The target is the mannitol operon repressor from Pseudomonas.

Target sequence: MIFGEDRRKITKFVDEFRSESDRGCAVLVLCVLEDLLIETVKHRLPVCSNEELRSIAPFGRLSATVSNAFLIGAISRRERDELSRLIKIRNKFAHKALEGLSFSHPDIVDMCKKLELADVFDEFKSDVPRIRFNISALIVYSSLHTSLGALDKLGELVARKHVLQSYSDFEEQ

Starting binder sequence: MSKKKKKRREKIVKIIKKVLYITLGEADKELVKAFFKALDEDLSEEEEEEIDEIFDEEKEEFDKLVEELLK

Co-folded model of the target and the binder:
């Protein structure tokens, strides 16, 4: 079980919200999401080599990994769409690195307004672009992490039983 | 309790409930505090303790609700 490693990832995620430049925040937050997305894809694949995994989840090709994750059913359409919006924002910072962009840049402000998960719950709504970016990323993170936990529990139960258990047996435990 | 403190406590409860909802009850106290940090809110030591207490109460209630829905 790698939960200790996963817990350190959430700590790094939180630290990036508060300690990095705007550009550093956008780049590093998406690095954390990429690592988690690759684990999510891996859990939906049969046992495979690292080379086979990299064919569908290549390092440094986050948009491709997002598309493949959706196509194999590892993430929802809503998760795919929000990840794509987050990637566009990160790419703006990365492509214009010498210009010293910030979350106050008009194009980035407009992209952050389009983030949908930042607006789903009244408790998290904000007009501040960096807050919207971080909230949207954290909701995606939380959703992916929750999905991995559910798959681990199902895998454990299958390994303990030679046939699939009914859902009602689950509820009685 | 002052009006300002009552509103702050209500906000804490609402955020905790929502984080538990998003994660289907798998959230821990650190994830809840991550959402507060993402909202750019400073937490006093007193508020962190209050969050810990409220989380334990809300987590217990959430787990009971999930158990009932799965019957």
């Amino acid at each position: 079980m790698i939960f200790g490693e996963d817990r350190r990832k959430i700590t790094k995620f939180v630290d990036e919200f508060r300690s990095e430049s705007d550009r550093g925040c956008a780049v590093l937050v998406l690095c954390v999401l990429e690592d988690l997305l690759i684990e999510t894809v891996k859990h939906r694949l049969p046992v495979c080599s690292n080379e086979e995994l990299r064919s569908i989840a290549p390092f440094g090709r986050l948009s491709a990994t997002v598309s493949n994750a959706f196509l194999i059913g590892a993430i929802s359409r809503r998760e795919r769409d929000e990840l794509s919006r987050l990637i566009k924002i990160r790419n703006k910072f990365a492509h214009k690195a010498l210009e010293g962009l910030s979350f106050s840049h008009p194009d980035i402000v407009d992209m952050c307004k389009k983030l949908e998960l930042a607006d789903v719950f009244d408790e998290f709504k904000s007009d501040v672009p960096r807050i919207r970016f971080n909230i949207s990323a954290l909701i995606v993170y939380s959703s992916l992490h929750t999905s991995l936990g559910a798959l681990d529990k199902l895998g454990e139960l299958v390994a303990r039983k030679h046939v699939l258990q009914s859902y009602s047996d689950f509820e009685e435990q | 309790m002052s009006k300002k403190k009552k509103k702050r406590r209500e906000k804490i409860v609402k955020i905790i409930k929502k984080v538990l909802y998003i994660t289907l009850g798998e959230a821990d106290k650190e994830l809840v505090k991550a959402f507060f940090k993402a909202l750019d809110e400073d937490l006093s030591e007193e508020e962190e303790e209050e969050i810990d207490e409220i989380f334990d109460e809300e987590k217990e209630e959430f787990d009971k609700l999930v158990e009932e829905l799965l019957k």

Nothing here is measured: all structures and all effects on binding are a model's predictions.

The first variant, Y21A/A38T, is made on the starting design, which serves as the template until a variant improves on it. Binder Y21, in helix 1, rests on target F121, and binder A38, in helix 2, sits against target F17, N134 and I135. Per the model, the pair probably leaves affinity about the same, and the template is kept. A21 has no lasting contact, while T38 retains alanine's partners and adds target L138. Either both edits matter little or a loss and a gain cancel.

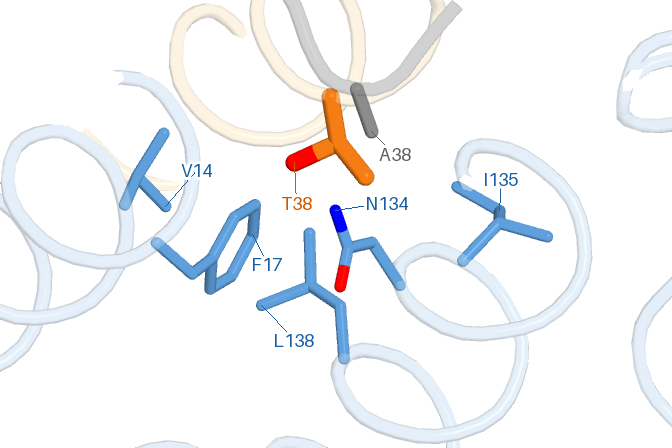
A38T beside target F17, N134, I135 and L138, with the old side chain in gray, the new one in orange and target residues in blue. Throughout, dashed lines are the polar contacts of just the one model drawn; the discussion ignores those that don't recur across predictions.

L24F/A38P/E41N/L70A alters A38 along with two loop residues, L24, which lies on target T146, and E41, which grazes target R18. L70, in helix 3, is off the interface. The predicted outcome is a large loss of affinity. The model cannot place this binder reliably. Proline lacks the backbone NH that a helix needs, so P38 is a plausible culprit, though it is not tested alone.

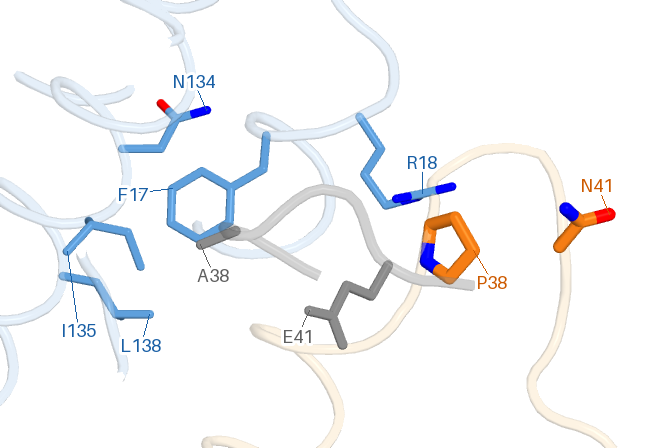
A38P/E41N overlaid on the template's pose, near target F17, R18, N134 and I135.

In K14G/L39V, the binder's K14 in helix 1 only brushes target E123, whereas L39 in helix 2 packs against target F124 and I135. Should these edits be adopted, the target is expected to be held more weakly. V39 touches target I131 and I135 but not F124, and binder I22 loses F124 too. Valine may be too short to span this hydrophobic patch, and glycine may loosen helix 1.

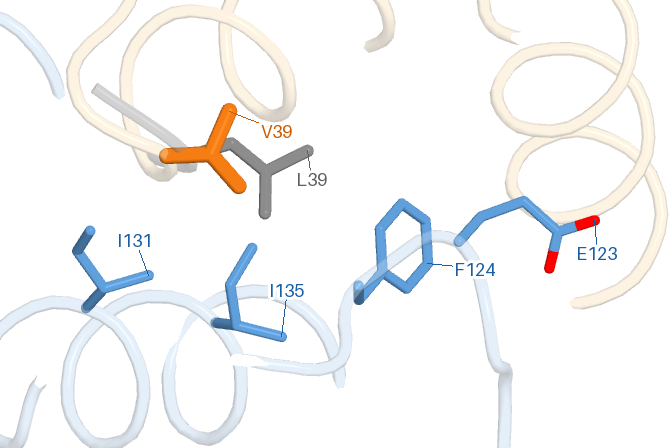
L39V with target E123, F124, I131 and I135.

K18H/F35D replaces K18 in helix 1, which lies along target F121, E123 and F124, and F35 in helix 2, which nestles among target F124, L138 and I139. With this variant, binding is expected to fall far below that of the template. No dependable complex emerges. Burying a carboxylate among nonpolar side chains is costly, which makes D35 the likelier cause, although H18 may contribute.

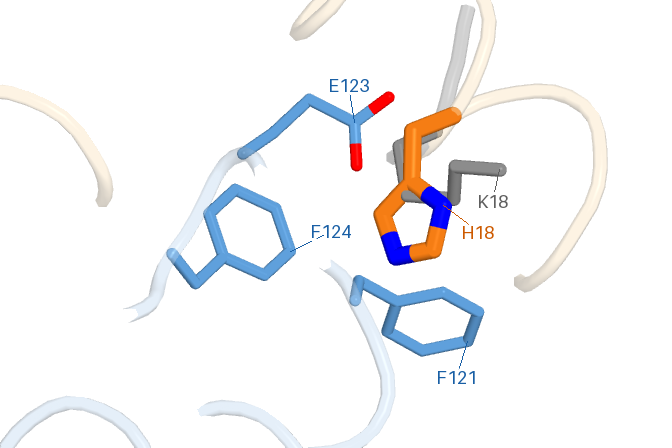
K18H overlaid on the template's pose, beside target F121, E123 and F124.

F35L/K37Y changes the same phenylalanine together with binder K37, whose side chain runs past target V14 and R18. Per the model, these edits probably lower affinity sharply. The binder's position becomes uncertain. Leucine preserves the nonpolar character of position 35, so that property alone may not suffice, but the bulky, uncharged Y37 could also be responsible.

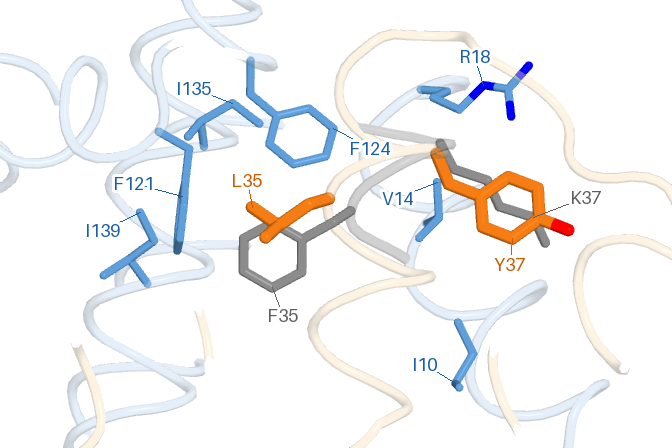
F35L/K37Y amid target V14, R18, F124, I135 and I139.

L31G/A34H/A38G/L39F reworks the binding face of helix 2, where L31 meets target I10, A34 meets target V14, and A38 and L39 share target I135. A severe loss of affinity is predicted. There is no trustworthy structure to inspect. The glycines probably weaken the helix and remove packing surface, while the larger rings may crowd the target.

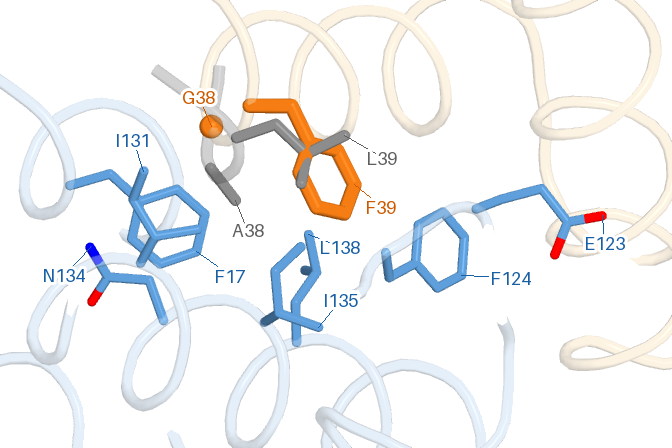
L39F/A38G overlaid on the template's pose, near target F17, F124, N134 and I135.

T23S/L39I pairs an edit in helix 1, where T23 lightly touches target S142 and T146, with another at the leucine bridging target F124 and I135. If it is adopted, the modelled hold on the target weakens. S23 forms a backbone hydrogen bond with target T146, but I39 keeps only I135. As with valine, a side chain branched at the beta carbon misses F124, suggesting that shape matters here as well as hydrophobicity.

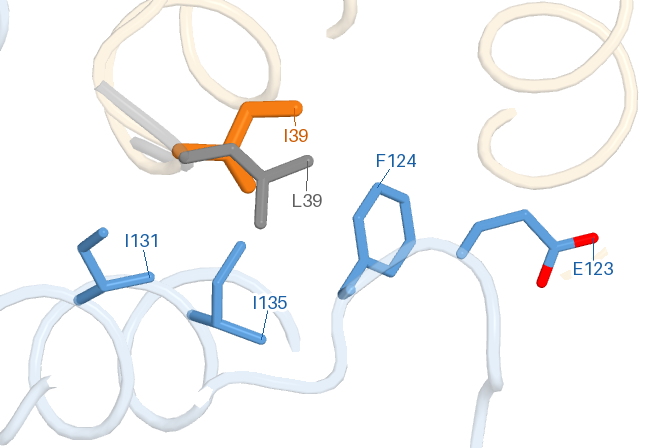
L39I with target E123, F124, I131 and I135.

K37L/A38L puts leucines in place of the lysine beside target V14 and R18 and the alanine beside target F17, N134 and I135. Binding is expected to decrease relative to the template. L37 keeps the same neighbors, while L38 exchanges target I135 for L138, and binder A34 loses target V14. A long side chain at 38 may prop the helix away from the surface, though removing the lysine's charge could also matter.

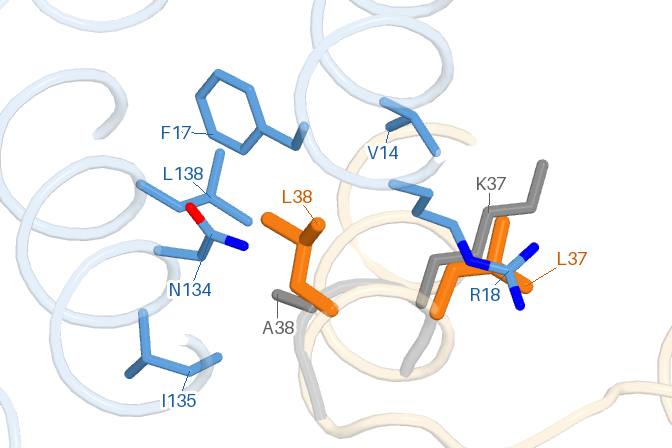
A38L/K37L against target V14, F17, R18, N134 and L138.

F35Y/D40E acts on the phenylalanine among target F124, L138 and I139, and on loop residue D40, which touches target I131 and forms a salt bridge with target R18. Per the model, the pair probably raises affinity, and this variant becomes the template. Y35 still packs against F124 and L138, and it now hydrogen-bonds to target S142 and the backbone of L138. E40 keeps I131 but gives up the salt bridge. The gain most plausibly comes from the tyrosine, whose hydroxyl finds polar partners at the edge of a hydrophobic site, although neither edit is isolated.

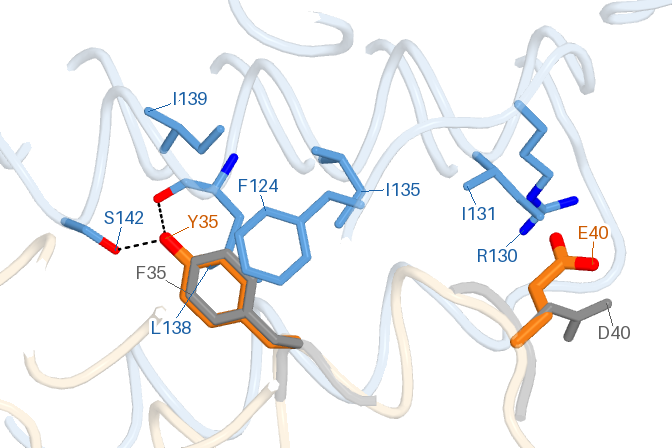
F35Y/D40E with target F124, I131, L138, I139 and S142.

E26M/E30D/A38V/V66A is built on this new template. Loop residue E26 forms a salt bridge with target K153, E30 in helix 2 skims target I10, T11 and V14, A38 occupies its usual site, and V66 in helix 3 makes no regular contact. Essentially no change in affinity is predicted, so the edits are not kept. M26 lies across target T146, G149, A150 and K153, D30 hydrogen-bonds to target T11 and the backbone of I10, and V38 meets target V14, N134, I135 and L138. These new contacts may merely offset the lost salt bridge.

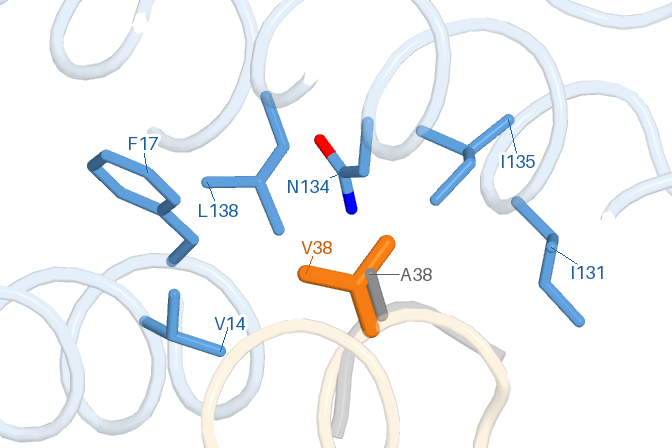
A38V among target V14, F17, N134, I135 and L138.

A34L/A38V enlarges two alanines a turn apart on helix 2, with A34 facing target V14 and L138 and A38 facing target F17, N134 and I135. Should both be enlarged, the target is expected to be held less tightly. L34 additionally reaches target F13, and V38 trades F17 for L138, but binder L31 loses the contact it now has with target Y141. Since V38 also appears in a neutral variant, the bulk of L34, alone or combined with valine, is the likelier problem.

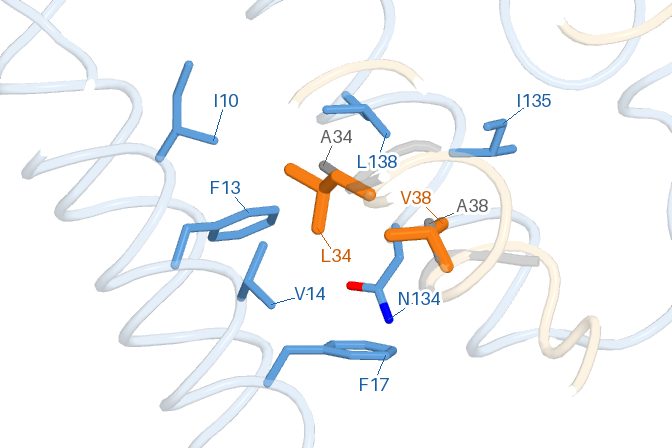
A38V/A34L with target F13, V14, N134, I135 and L138.

E30H/Y35I/A38T/E40M replaces the tyrosine bonded to target S142 and L138, as well as E30 near target T11, A38 on target I135 and E40 on target I131. Binding is expected to drop far below the template's. The model finds no convincing arrangement of the two proteins. Isoleucine offers neither the ring nor the hydroxyl of Y35, a reasonable explanation that cannot be separated from the other edits.

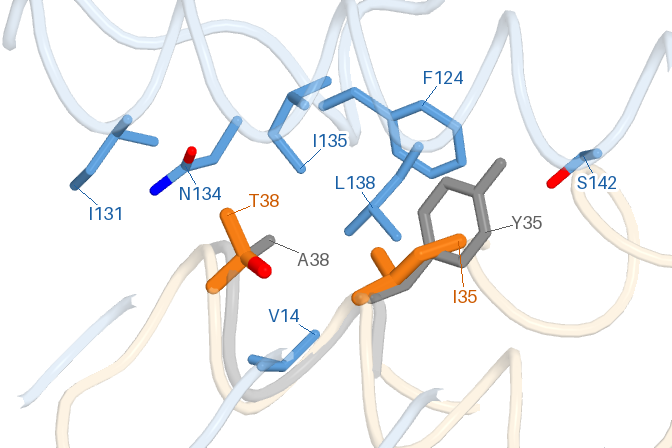
A38T/Y35I near target F124, N134, I135, L138 and S142.

K14T/T23V/L24Y/E26D targets helix 1 and the loop after it. K14 is marginally in contact with target E123, T23 and L24 adjoin target T146, and E26 pairs with target K153. Per the model, this set probably cuts affinity steeply. The binding mode is unresolved, so contacts cannot explain the result. Both aromatic replacements of L24 occur in strongly disfavored variants, but always alongside other edits.

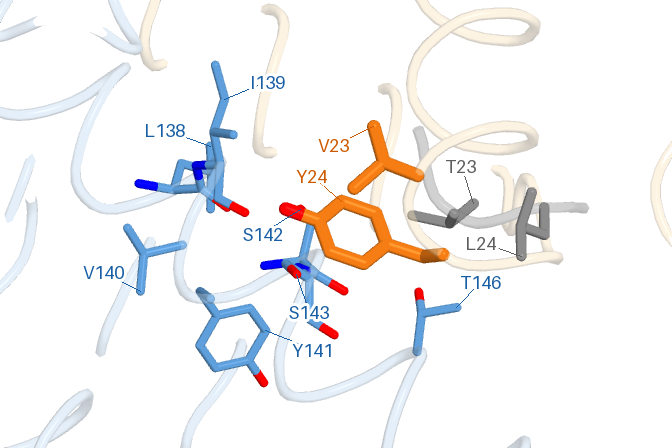
L24Y/T23V overlaid on the template's pose, near target I139, S142, S143 and T146.

In K18Q/E30P/K37S/L39K, binder K18 starts out along target F121, E123 and F124, and E30 near target I10. K37 rests on target V14 and F17, close to the like charge of R18, and L39 spans target F124 and I135. The prediction is a loss of affinity. Q18 keeps its partners, but P30 and S37 hardly engage the target. K39 retains F124 and hydrogen-bonds to the backbone of target E123 while losing I135. Thinner nonpolar packing and a proline in helix 2 probably outweigh the new bond.

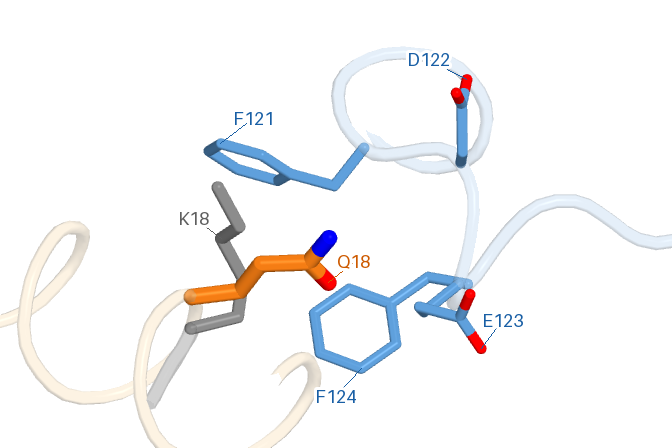
K18Q alongside target F121, D122, E123 and F124.

L31E/L39Y substitutes two leucines of helix 2, one on target Y141 and the other on target F124 and I135. If these edits are adopted, the predicted grip on the target becomes much weaker. E31 nonetheless gains a salt bridge with target R7 and a hydrogen bond with target S142, and Y39 bonds to the backbone of target E123 and F124. Meanwhile, binder Y35 loses its hydrogen bond to target L138, and binder A34 and A38 lose target L138 and N134, respectively. The new polar contacts seem to come at the expense of the helix's close seating.

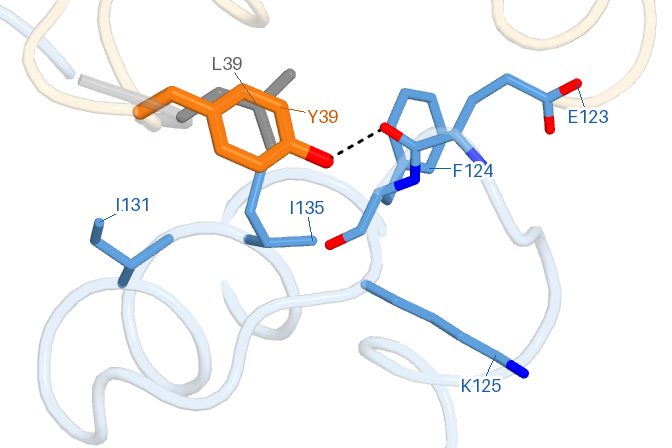
L39Y with target E123, F124, I131 and I135.

D28A/L39Y combines the same replacement of the leucine on target F124 and I135 with an edit at D28, a loop residue without a stable target contact. Binding is expected to decrease greatly relative to the template. No reliable complex is obtained. Y39 is common to two large losses, suggesting that the ring is too big for this site, although D28 could also help to cap helix 2.

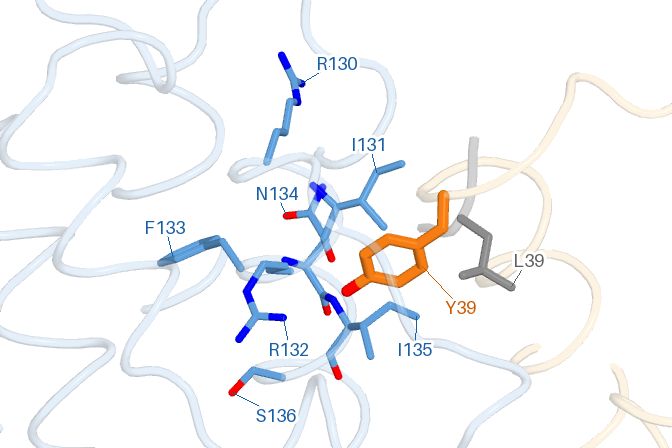
L39Y overlaid on the template's pose, near target I131, N134 and I135.

K11H/L24K/E26Q/A38T involves K11 in helix 1, which is clear of the target, L24 on target T146, E26 paired with target K153, and A38 on target F17, N134 and I135. Per the model, these edits probably boost affinity, and the variant becomes the template. T38 packs against target N134, I135 and L138, K24 keeps T146, and H11 and Q26 touch the target only faintly. Binder K14 and I15 now pack against target E123, and binder K18 forms a salt bridge with it. A snugger fit of both helices may account for the gain, but T38 and that salt bridge each appear in earlier variants that bring no improvement, so neither earns the credit alone.

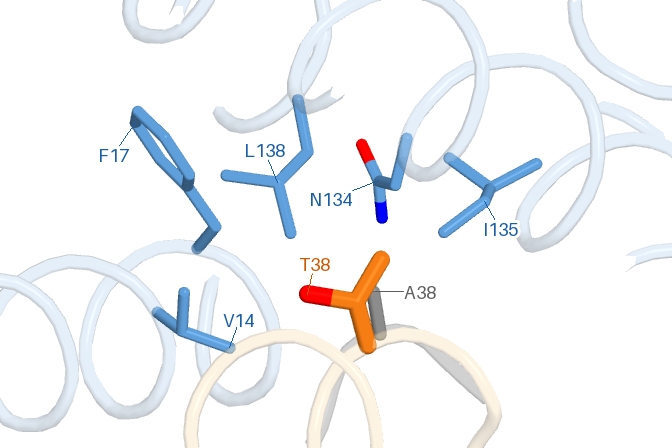
A38T with target V14, F17, N134, I135 and L138.

D28Q/K37N is made on the updated template, where D28 just reaches target F3 and G4. Binder K37 now lies against target T11 and D15, with a salt bridge to D15 and a backbone hydrogen bond to target R18. The predicted outcome is a large loss of affinity. The binder has no well-defined placement. Asparagine is too short and uncharged to reproduce the lysine's side-chain contacts, though the loss of D28, seen in another strongly disfavored variant, may matter as well.

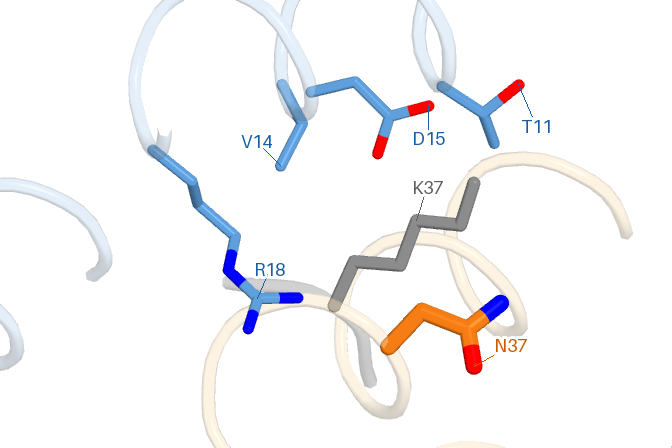
K37N overlaid on the template's pose, beside target T11, V14, D15 and R18.

The best design overall carries K11H/L24K/E26Q/F35Y/A38T/D40E. It is predicted to bind far better than the starting design, and its interface is modelled with confidence.

Final binder sequence: MSKKKKKRREHIVKIIKKVLYITKGQADKELVKAYFKTLEEDLSEEEEEEIDEIFDEEKEEFDKLVEELLK

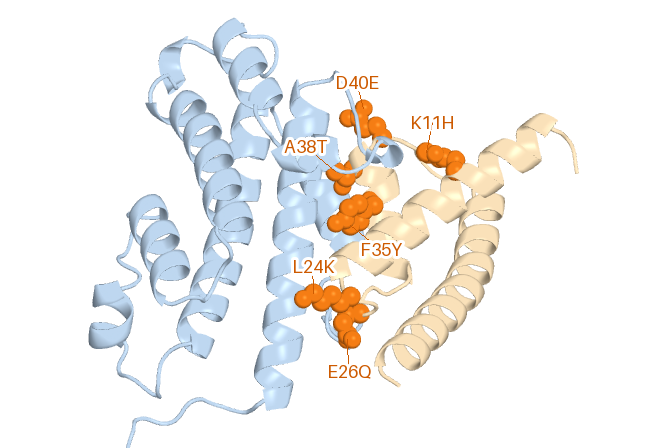
The final complex, with the target in pale blue, the binder in pale orange and side chains that differ from the start as orange spheres.

The predictions favor a binder that covers the hydrophobic surface formed by target F121, F124, I135, L138 and I139, although every preference is inferred from combined edits. On binder helix 2, position 35 does best as tyrosine, packing into that surface while hydrogen-bonding to target S142 and the backbone of L138. Position 39 favors leucine, which spans target F124 and I135; every variant that replaces it fares worse. Positions 34 and 38 suit compact side chains, alanine at 34 and threonine or alanine at 38, with valine at 38 tolerated in one setting. Leucine is favored at 31, and lysine at 37, where it can pair with target D15. On helix 1, the nonpolar I15 and I22 cover target F124, and K18 supplies both a long aliphatic stem and a charge for target E123. Binder positions 21 and 26 appear more permissive.

The predictions disfavor glycine or proline in the contacting helices, nonaromatic residues at 35, bulky ones at 34 and 38, rings at 24 and 39, and the loss of D28. Additional polar contacts appear to help only when the central hydrophobic packing is preserved.